Substitutions in a nanobody against a Sphingobacteriaceae stress responsive alpha/beta barrel protein

Target sequence: MNKELLHSVLFWLDPALPAEEVENFKGFFEELEKIPTVKKLQFGRAASTGERAVVDNSFTYSMVATFASLEDHDSYQEDDLHHRAIEKYSKYWTKVVVHDMLVI

Starting nanobody: QVQLQESGGGLVQAGGSLRLSCAASGRTKSINEIAWFRQTPGKEREFVAAIDWHYYMALYADSVKGRLTISRGNAKNTVSLQMNVLKPDDTAVYYCAALRYRGGIYTVYWGQGTQVTVSS

Predicted structure:
Amino acid sequence: MNKELLHSVLFWLDPALPAEEVENFKGFFEELEKIPTVKKLQFGRAASTGERAVVDNSFTYSMVATFASLEDHDSYQEDDLHHRAIEKYSKYWTKVVVHDMLVI
Amino acid sequence: QVQLQESGGGLVQAGGSLRLSCAASGRTKSINEIAWFRQTPGKEREFVAAIDWHYYMALYADSVKGRLTISRGNAKNTVSLQMNVLKPDDTAVYYCAALRYRGGIYTVYWGQGTQVTVSS
């Protein structure tokens, strides 16, 4: 049985964006969750969990996508919907950080 | 399955600028990253800059930070390397590379290279 993969992505949006445009960015995640190999996708804004040395809540949005396997993640990255979503929304972000975790 | 074509190389005086272009064709959706490397005779290829194919985030070698800019090109499936304030030490053959990582396997597709010569 293949191990699940959690694909965690942090987005920093352009600070010059109007609040309306920051809200419109949700559409990016709504497009991504249509991709067939996405088992589950959750997204949201940075939480107010404290200002500590080990906490980096400086991002604008975070997304966690669950895949049934590494192959499903790789298929997601090559999916036409993924590329189209990136093309539409790539102008919004200035920094992106990815962490990929195999669930044990 | 990915082919790369570099262009924009040439001769330029120190302090000048050049814009290199890399055009990708074939299975371009399988690419994870496009990178530029450079090589002088007798030395190993040196990493210069890379751009992530999915999120378009750039990474630079310390030696070129602030002078070189990698970005999407004007044409579809192209990447540009803007090279400013060129120094004689920047003289090299510049190679475009497409990097694919899938199923634990790292595959590199190389272009043929384009010569950049910076004269004093």
């Amino acid at each position: 049985m293949n191990k699940e993969l959690l694909h965690s992505v942090l987005f920093w949006l352009d600070p010059a964006l109007p609040a309306e445009e920051v809200e419109n960015f949700k559409g990016f995640f709504e497009e991504l969750e249509k991709i067939p190999t996405v088992k589950k996708l959750q997204f949201g804004r940075a939480a107010s969990t404290g200002e500590r040395a080990v906490v980096d809540n400086s991002f604008t949005y975070s997304m966690v996508a669950t895949f049934a396997s590494l192959e499903d993640h790789d298929s997601y990255q090559e999916d036409d919907l993924h590329h189209r979503a990136i093309e539409k929304y790539s102008k919004y972000w200035t920094k992106v950080v990815v962490h990929d975790m195999l669930v044990i | 399955q990915v082919q790369l074509q570099e262009s924009g190389g040439g001769l330029v005086q120190a302090g000048g600028s050049l814009r290199l272009s890399c055009a990708a064709s074939g299975r371009t959706k399988s690419i994870n990253e496009i990178a530029w490397f450079r090589q002088t005779p007798g030395k190993e290829r040196e990493f210069v800059a890379a751009i992530d194919w999915h999120y378009y985030m750039a990474l630079y070698a310390d030696s070129v930070k602030g002078r070189l800019t990698i970005s999407r090109g004007n044409a579809k499936n192209t990447v540009s390397l803007q090279m400013n304030v060129l120094k004689p030490d920047d003289t090299a053959v510049y190679y475009c590379a497409a990097l694919r990582y899938r199923g634990g396997i790292y595959t590199v597709y190389w272009g043929q290279g384009t010569q950049v010569t910076v004269s004093s």

The site combines a helical stretch of the target, carrying acidic D74, E78 and D80, with a hydrophobic patch around F11, I86, W93 and V96. At the start, binder R27, K29 and R102 form salt bridges with target acids, while CDR2 residues 54 to 57 cover the patch and its edges. Numbering is sequential along each chain, not an antibody scheme. Substituted residues always belong to the binder, and the residues they touch to the target. Every structure and effect described here is computed, not measured.

Round 1 makes K29R/I105V/Y106D. K29 pairs with target D80 and rests against H83, while the other two have no stable contact. The binder is predicted to bind better, and this becomes the running best. R29 keeps the same partners, and V105 and D106 stay off the target, so the contacts do not explain the gain.

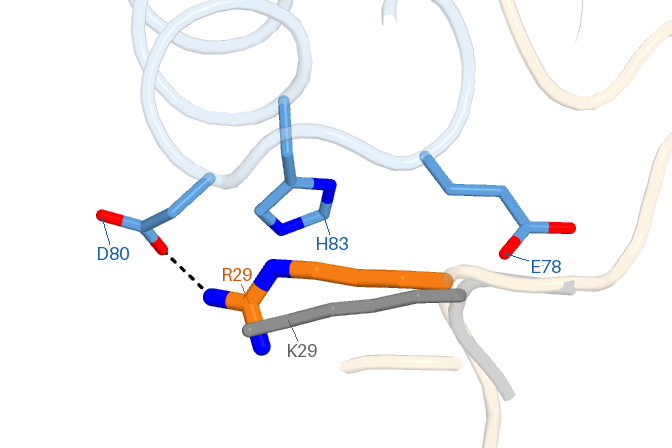
K29R beside target E78, D80 and H83, with the old side chain gray, the new one orange and target residues blue. Dashes in these pictures mark polar contacts in a single prediction; only those that persist from model to model count as bonds in the text.

Round 2 tries R102K/G103L. R102 forms salt bridges with target E71 and E78, touches D74 and hydrogen bonds to S75; the G103 backbone bonds to D74. The variant shows a predicted affinity loss and is dropped. L103 keeps the backbone bond and adds L70 and E71, but K102 only grazes D74 and E78. Lysine probably cannot replace arginine's broad hydrogen bonding, though leucine may share the blame.

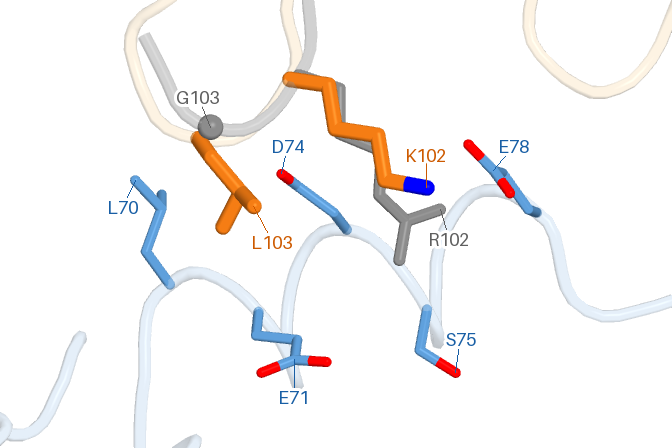
R102K/G103L with target L70, E71, D74, S75 and E78.

Round 3 makes H54L/Y56G, where H54 lies against target Q77 and H82, and Y56 against I86 and S90. The complex is predicted to form more readily, and both substitutions carry forward. L54 shifts to H83 and I86, while G56 has no lasting contact. Leucine may suit the nonpolar I86 surface that tyrosine vacates, but the two effects are not separated.

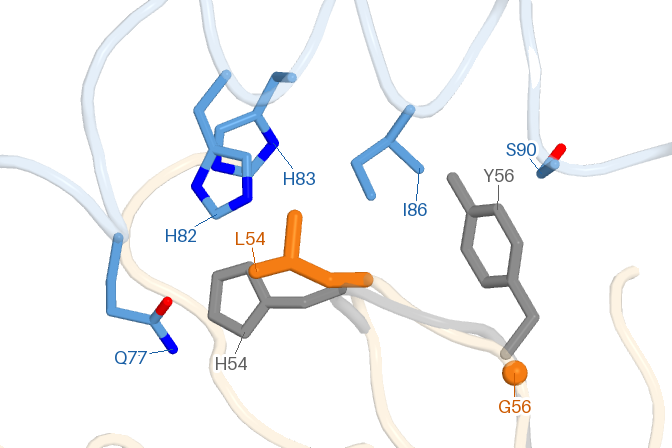
H54L/Y56G with target Q77, H82, H83, I86 and S90.

Round 4 tries R29K/S30I/M57Q. R29 engages target D80 and H83, S30 brushes E78, and M57 lies along strand residues T94, K95 and V96. Against the running best, the predicted outcome is a wash, and nothing is kept. K29 retains its partners, I30 leans on E78, and Q57 trades the strand packing for a hydrogen bond to the V96 backbone. Gains and losses may cancel.

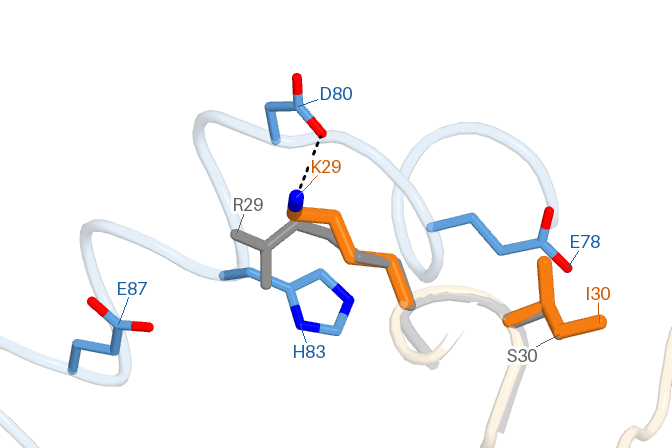
R29K/S30I with target E78, D80, H83 and E87.

Round 5 tests R29P/L54Y/Y55W. R29 holds target D80 and H83, and L54 touches H83 and I86. Y55 sits among F11, I86, W93 and V96, with a backbone hydrogen bond to W93. The binder is expected to bind far worse, so the running best stands. Y54 moves toward Q77 and H82, and W55 additionally reaches V9, F28 and V98, but P29 leaves the target. Both the lost salt bridge and crowding by larger rings are plausible causes.

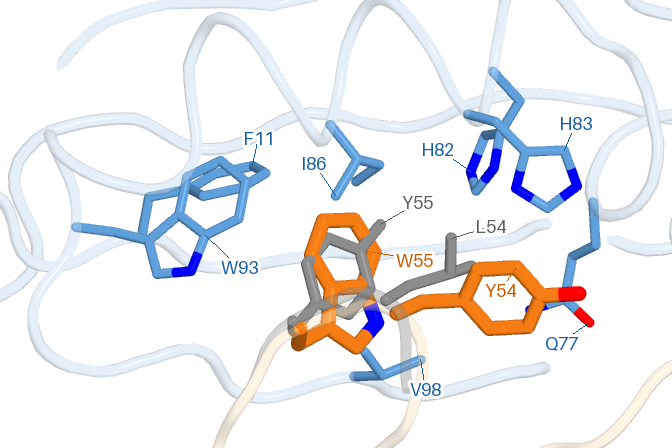
L54Y/Y55W with target F11, Q77, H82, H83, I86, W93 and V98.

Round 6 makes N32D/V108T. N32 only skims target Q77, and V108 has no stable partner. The result is predicted affinity parity, and the pair is set aside. Neither new residue gains a contact, although binder R102 settles against target E78 and loses its bond to S75.

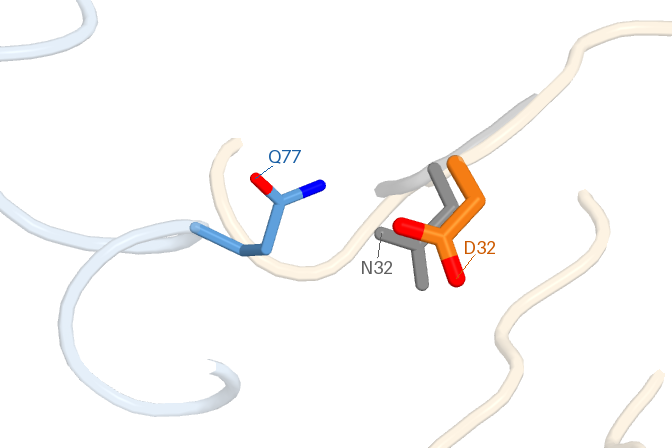
N32D beside target Q77.

Round 7 tries Y55F/G103V, changing the tyrosine in the hydrophobic patch and the glycine bonded to target D74. The modelled complex forms less readily, and neither is kept. F55 preserves the tyrosine's contacts, and V103 keeps the backbone bond while adding L70. The contacts offer no clear cause; the tyrosine hydroxyl or glycine's backbone freedom may matter.

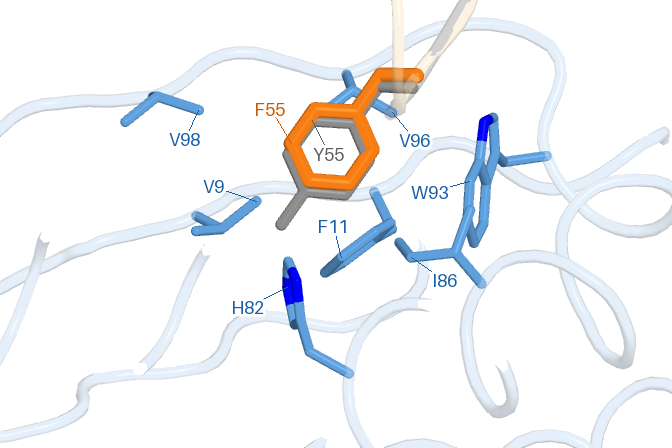
Y55F among target F11, I86, W93 and V96.

Round 8 makes N32D/D106Y. N32 lightly touches target Q77, and D106 makes no lasting contact. The predicted binding outcome is a gain, giving a new running best. D32 still only skims Q77, and the restored Y106 stays off the target. Since N32D was part of a neutral pair in round 6, the tyrosine may be responsible, perhaps by supporting CDR3, but no variant isolates it.

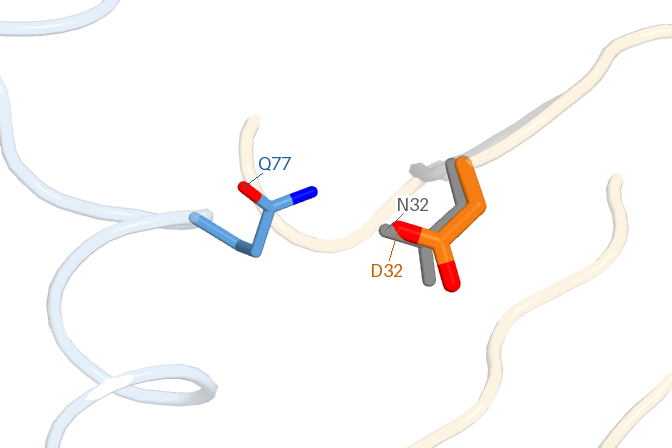
N32D next to target Q77.

Round 9 tests D32N/M57Q/L99I. D32 grazes target Q77, M57 covers T94, K95 and V96, and L99 has no stable partner. The binder is predicted to bind far worse, and the set is discarded. Only position 57 changes its contacts, again exchanging packing for a bond to the V96 backbone. That may contribute, though the same exchange was tolerated in round 4.

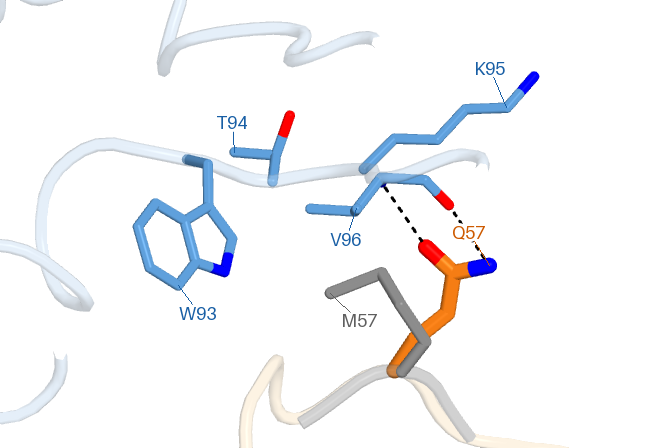
M57Q with target W93, T94, K95 and V96.

Round 10 tries S30I/L54F. S30 is at the fringe of target E78, and L54 rests on H83 and I86. Predicted affinity falls, leaving the running best unchanged. I30 now presses on E78, and F54 adds Q77 and H82 to leucine's partners. The extra contact does not pay, possibly because the ring fits poorly or isoleucine shields an acid from water.

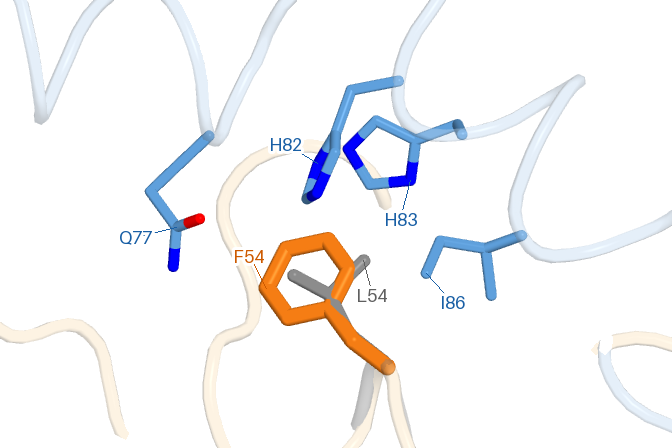
L54F with target Q77, H82, H83 and I86.

Round 11 applies R29K/S30I/M57Q to the current running best. Here R29 touches target E78 and bonds to its backbone, besides engaging D80 and H83; S30 brushes E78 and M57 lines the strand. The complex is expected to form less readily, and the set is dropped. K29 keeps the D80 salt bridge but loses E78, while I30 and Q57 behave as in round 4. Arginine now does more, which may be why this once neutral set carries a cost.

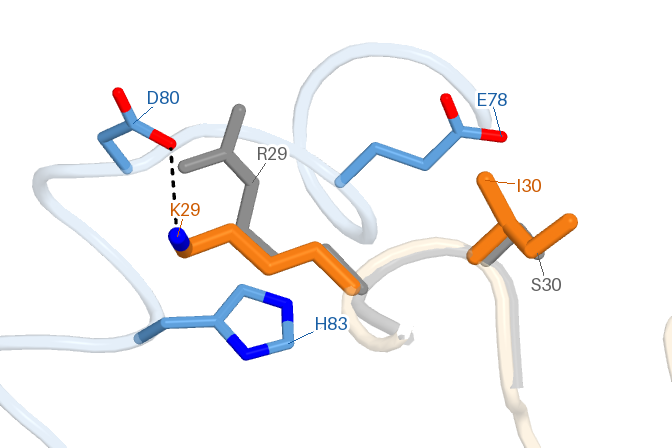
R29K/S30I with target E78, D80 and H83.

Round 12 makes L54W/R100Y. L54 contacts target H83 and I86, and R100 forms a salt bridge with E78. The computed outcome is a large loss, and neither is kept. W54 adds H82, while Y100 has no stable contact. Removing a charge near E78 and placing a bulky ring against the helix could both hurt.

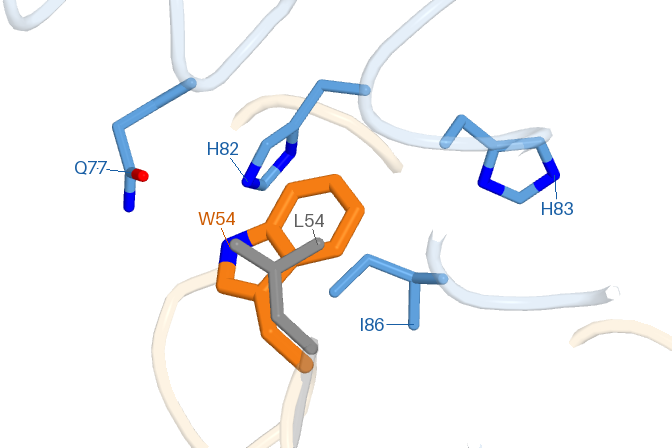
L54W with target Q77, H82, H83 and I86.

Round 13 tests L54H/G56R/V105I. Of the three, only L54 steadily touches the target, at H83 and I86. The binder is predicted to bind far worse, and the running best stands. H54 returns to Q77 and H82, R56 reaches S90, and I105 stays clear. Binder R27 and R100 also lose their salt bridges to target E78, suggesting a disturbance that spreads beyond CDR2.

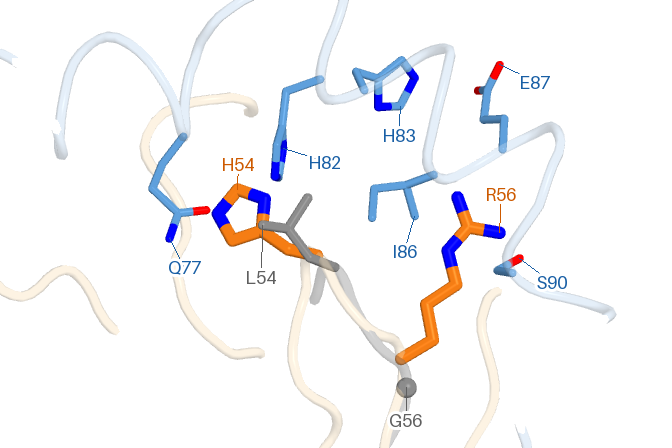
L54H/G56R with target Q77, H82, H83, I86 and S90.

Round 14 tries S30R/D32L, at residues that just skim target E78 and Q77, respectively. The variant gives a predicted affinity loss and is dropped. Both new side chains remain marginal. Binder R27 loses its salt bridge to target E78, while binder R102 gains one to E71. An added positive charge may unsettle CDR1, but the cause is unclear.

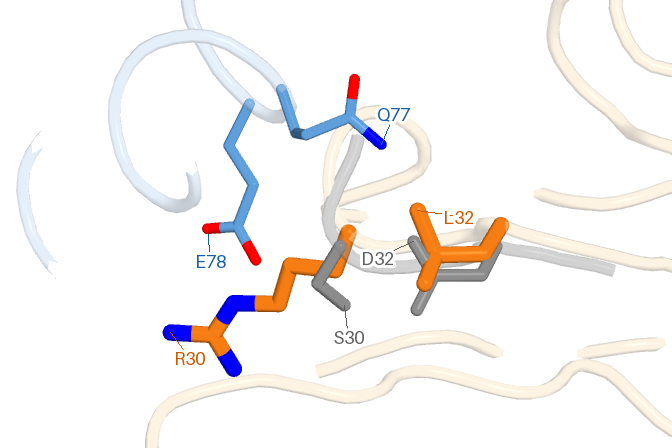
S30R/D32L with target Q77 and E78.

Round 15 combines L54F/M57Q, replacing the leucine on target H83 and I86 and the methionine on T94 through V96. The modelled complex forms much less readily, and the pair is rejected. F54 spreads to Q77 and H82, while Q57 touches K95 and V96, bonds to the V96 backbone and gives up T94. The drop exceeds that of round 10, which also had F54, hinting that methionine is worth keeping.

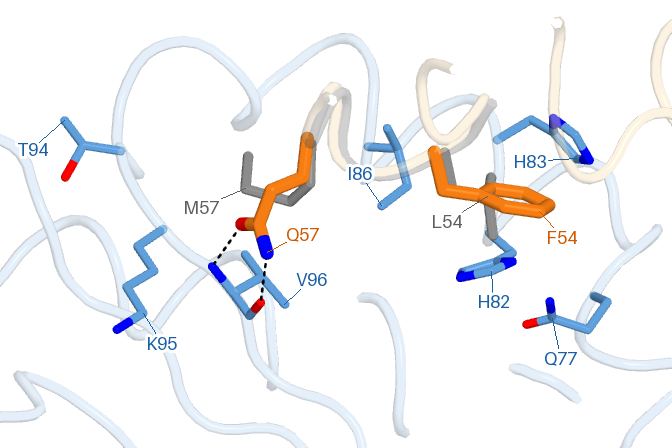
L54F/M57Q with target Q77, H82, H83, I86, T94, K95 and V96.

Round 16 makes D32V/Y55W. D32 grazes target Q77, and Y55 nestles against F11, I86, W93 and V96. Relative to the running best, the predicted outcome is a large loss, and neither carries forward. V32 loses contact and W55 adds F28 and V98, while binder R27 loses its E78 salt bridge and binder L54 leaves H83. The larger ring may displace its neighbors.

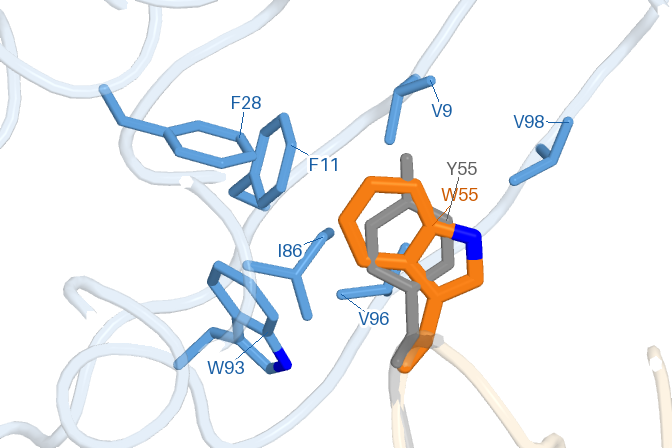
Y55W among target F11, F28, I86, W93, V96 and V98.

Round 17 tries R29L/L54M. R29 engages target E78, D80 and H83, and L54 meets H83 and I86. The binder is expected to bind worse, and the pair is dropped. L29 still touches D80 and H83 but lacks the salt bridge and the E78 backbone bond; M54 extends to Q77 and H82. The lost polar interactions are a likely cost, though methionine may contribute.

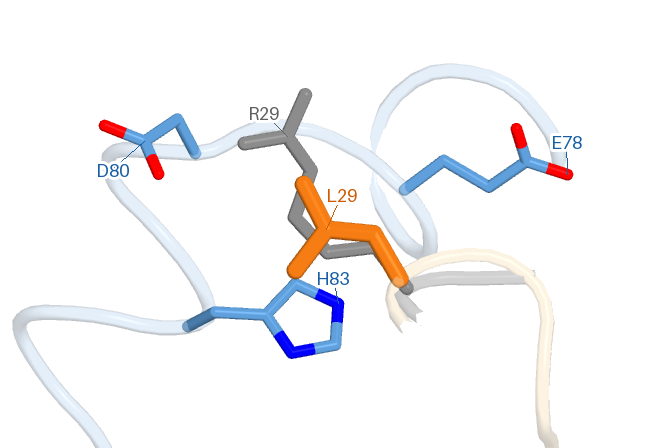
R29L with target E78, D80 and H83.

The overall best is the round 8 design, K29R/N32D/H54L/Y56G/I105V relative to the start. It is predicted to bind far better than the starting nanobody, and its interface is modelled with confidence.

Final nanobody: QVQLQESGGGLVQAGGSLRLSCAASGRTRSIDEIAWFRQTPGKEREFVAAIDWLYGMALYADSVKGRLTISRGNAKNTVSLQMNVLKPDDTAVYYCAALRYRGGVYTVYWGQGTQVTVSS

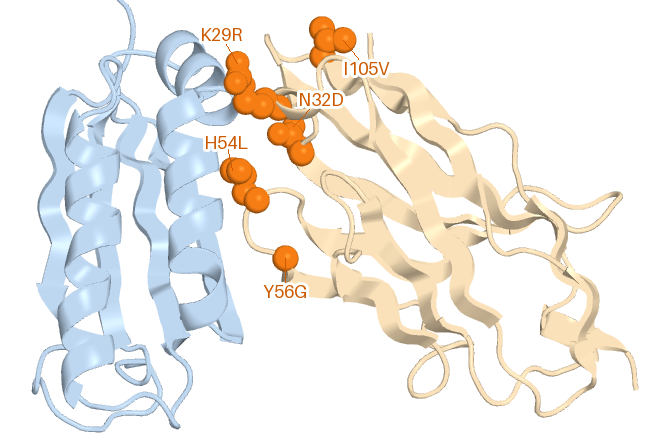
The whole final complex, with the target pale blue, the binder pale orange and side chains that differ from the start as orange spheres.

The predictions favor arginines facing this target's acids: binder R27, R100 and R102 around E78, and binder R29 spanning E78, D80 and H83. Beside them, the binder's G103 backbone bonds to target D74. In CDR2 they favor a compact aliphatic L54 against target H83 and I86, paired with glycine at 56, then Y55 in the hydrophobic patch and a flexible, nonpolar M57 along the strand from T94 to V96.

They disfavor variants with rings at binder position 54, tryptophan at 55, uncharged residues at 29 or 100, or larger residues at 103, and usually those with glutamine at 57. Because the substitutions came in groups, these preferences are inferences. Across them, a bigger side chain that touches more of the target repeatedly accompanies weaker predicted binding, so fit and intact salt bridges appear to matter more than added bulk.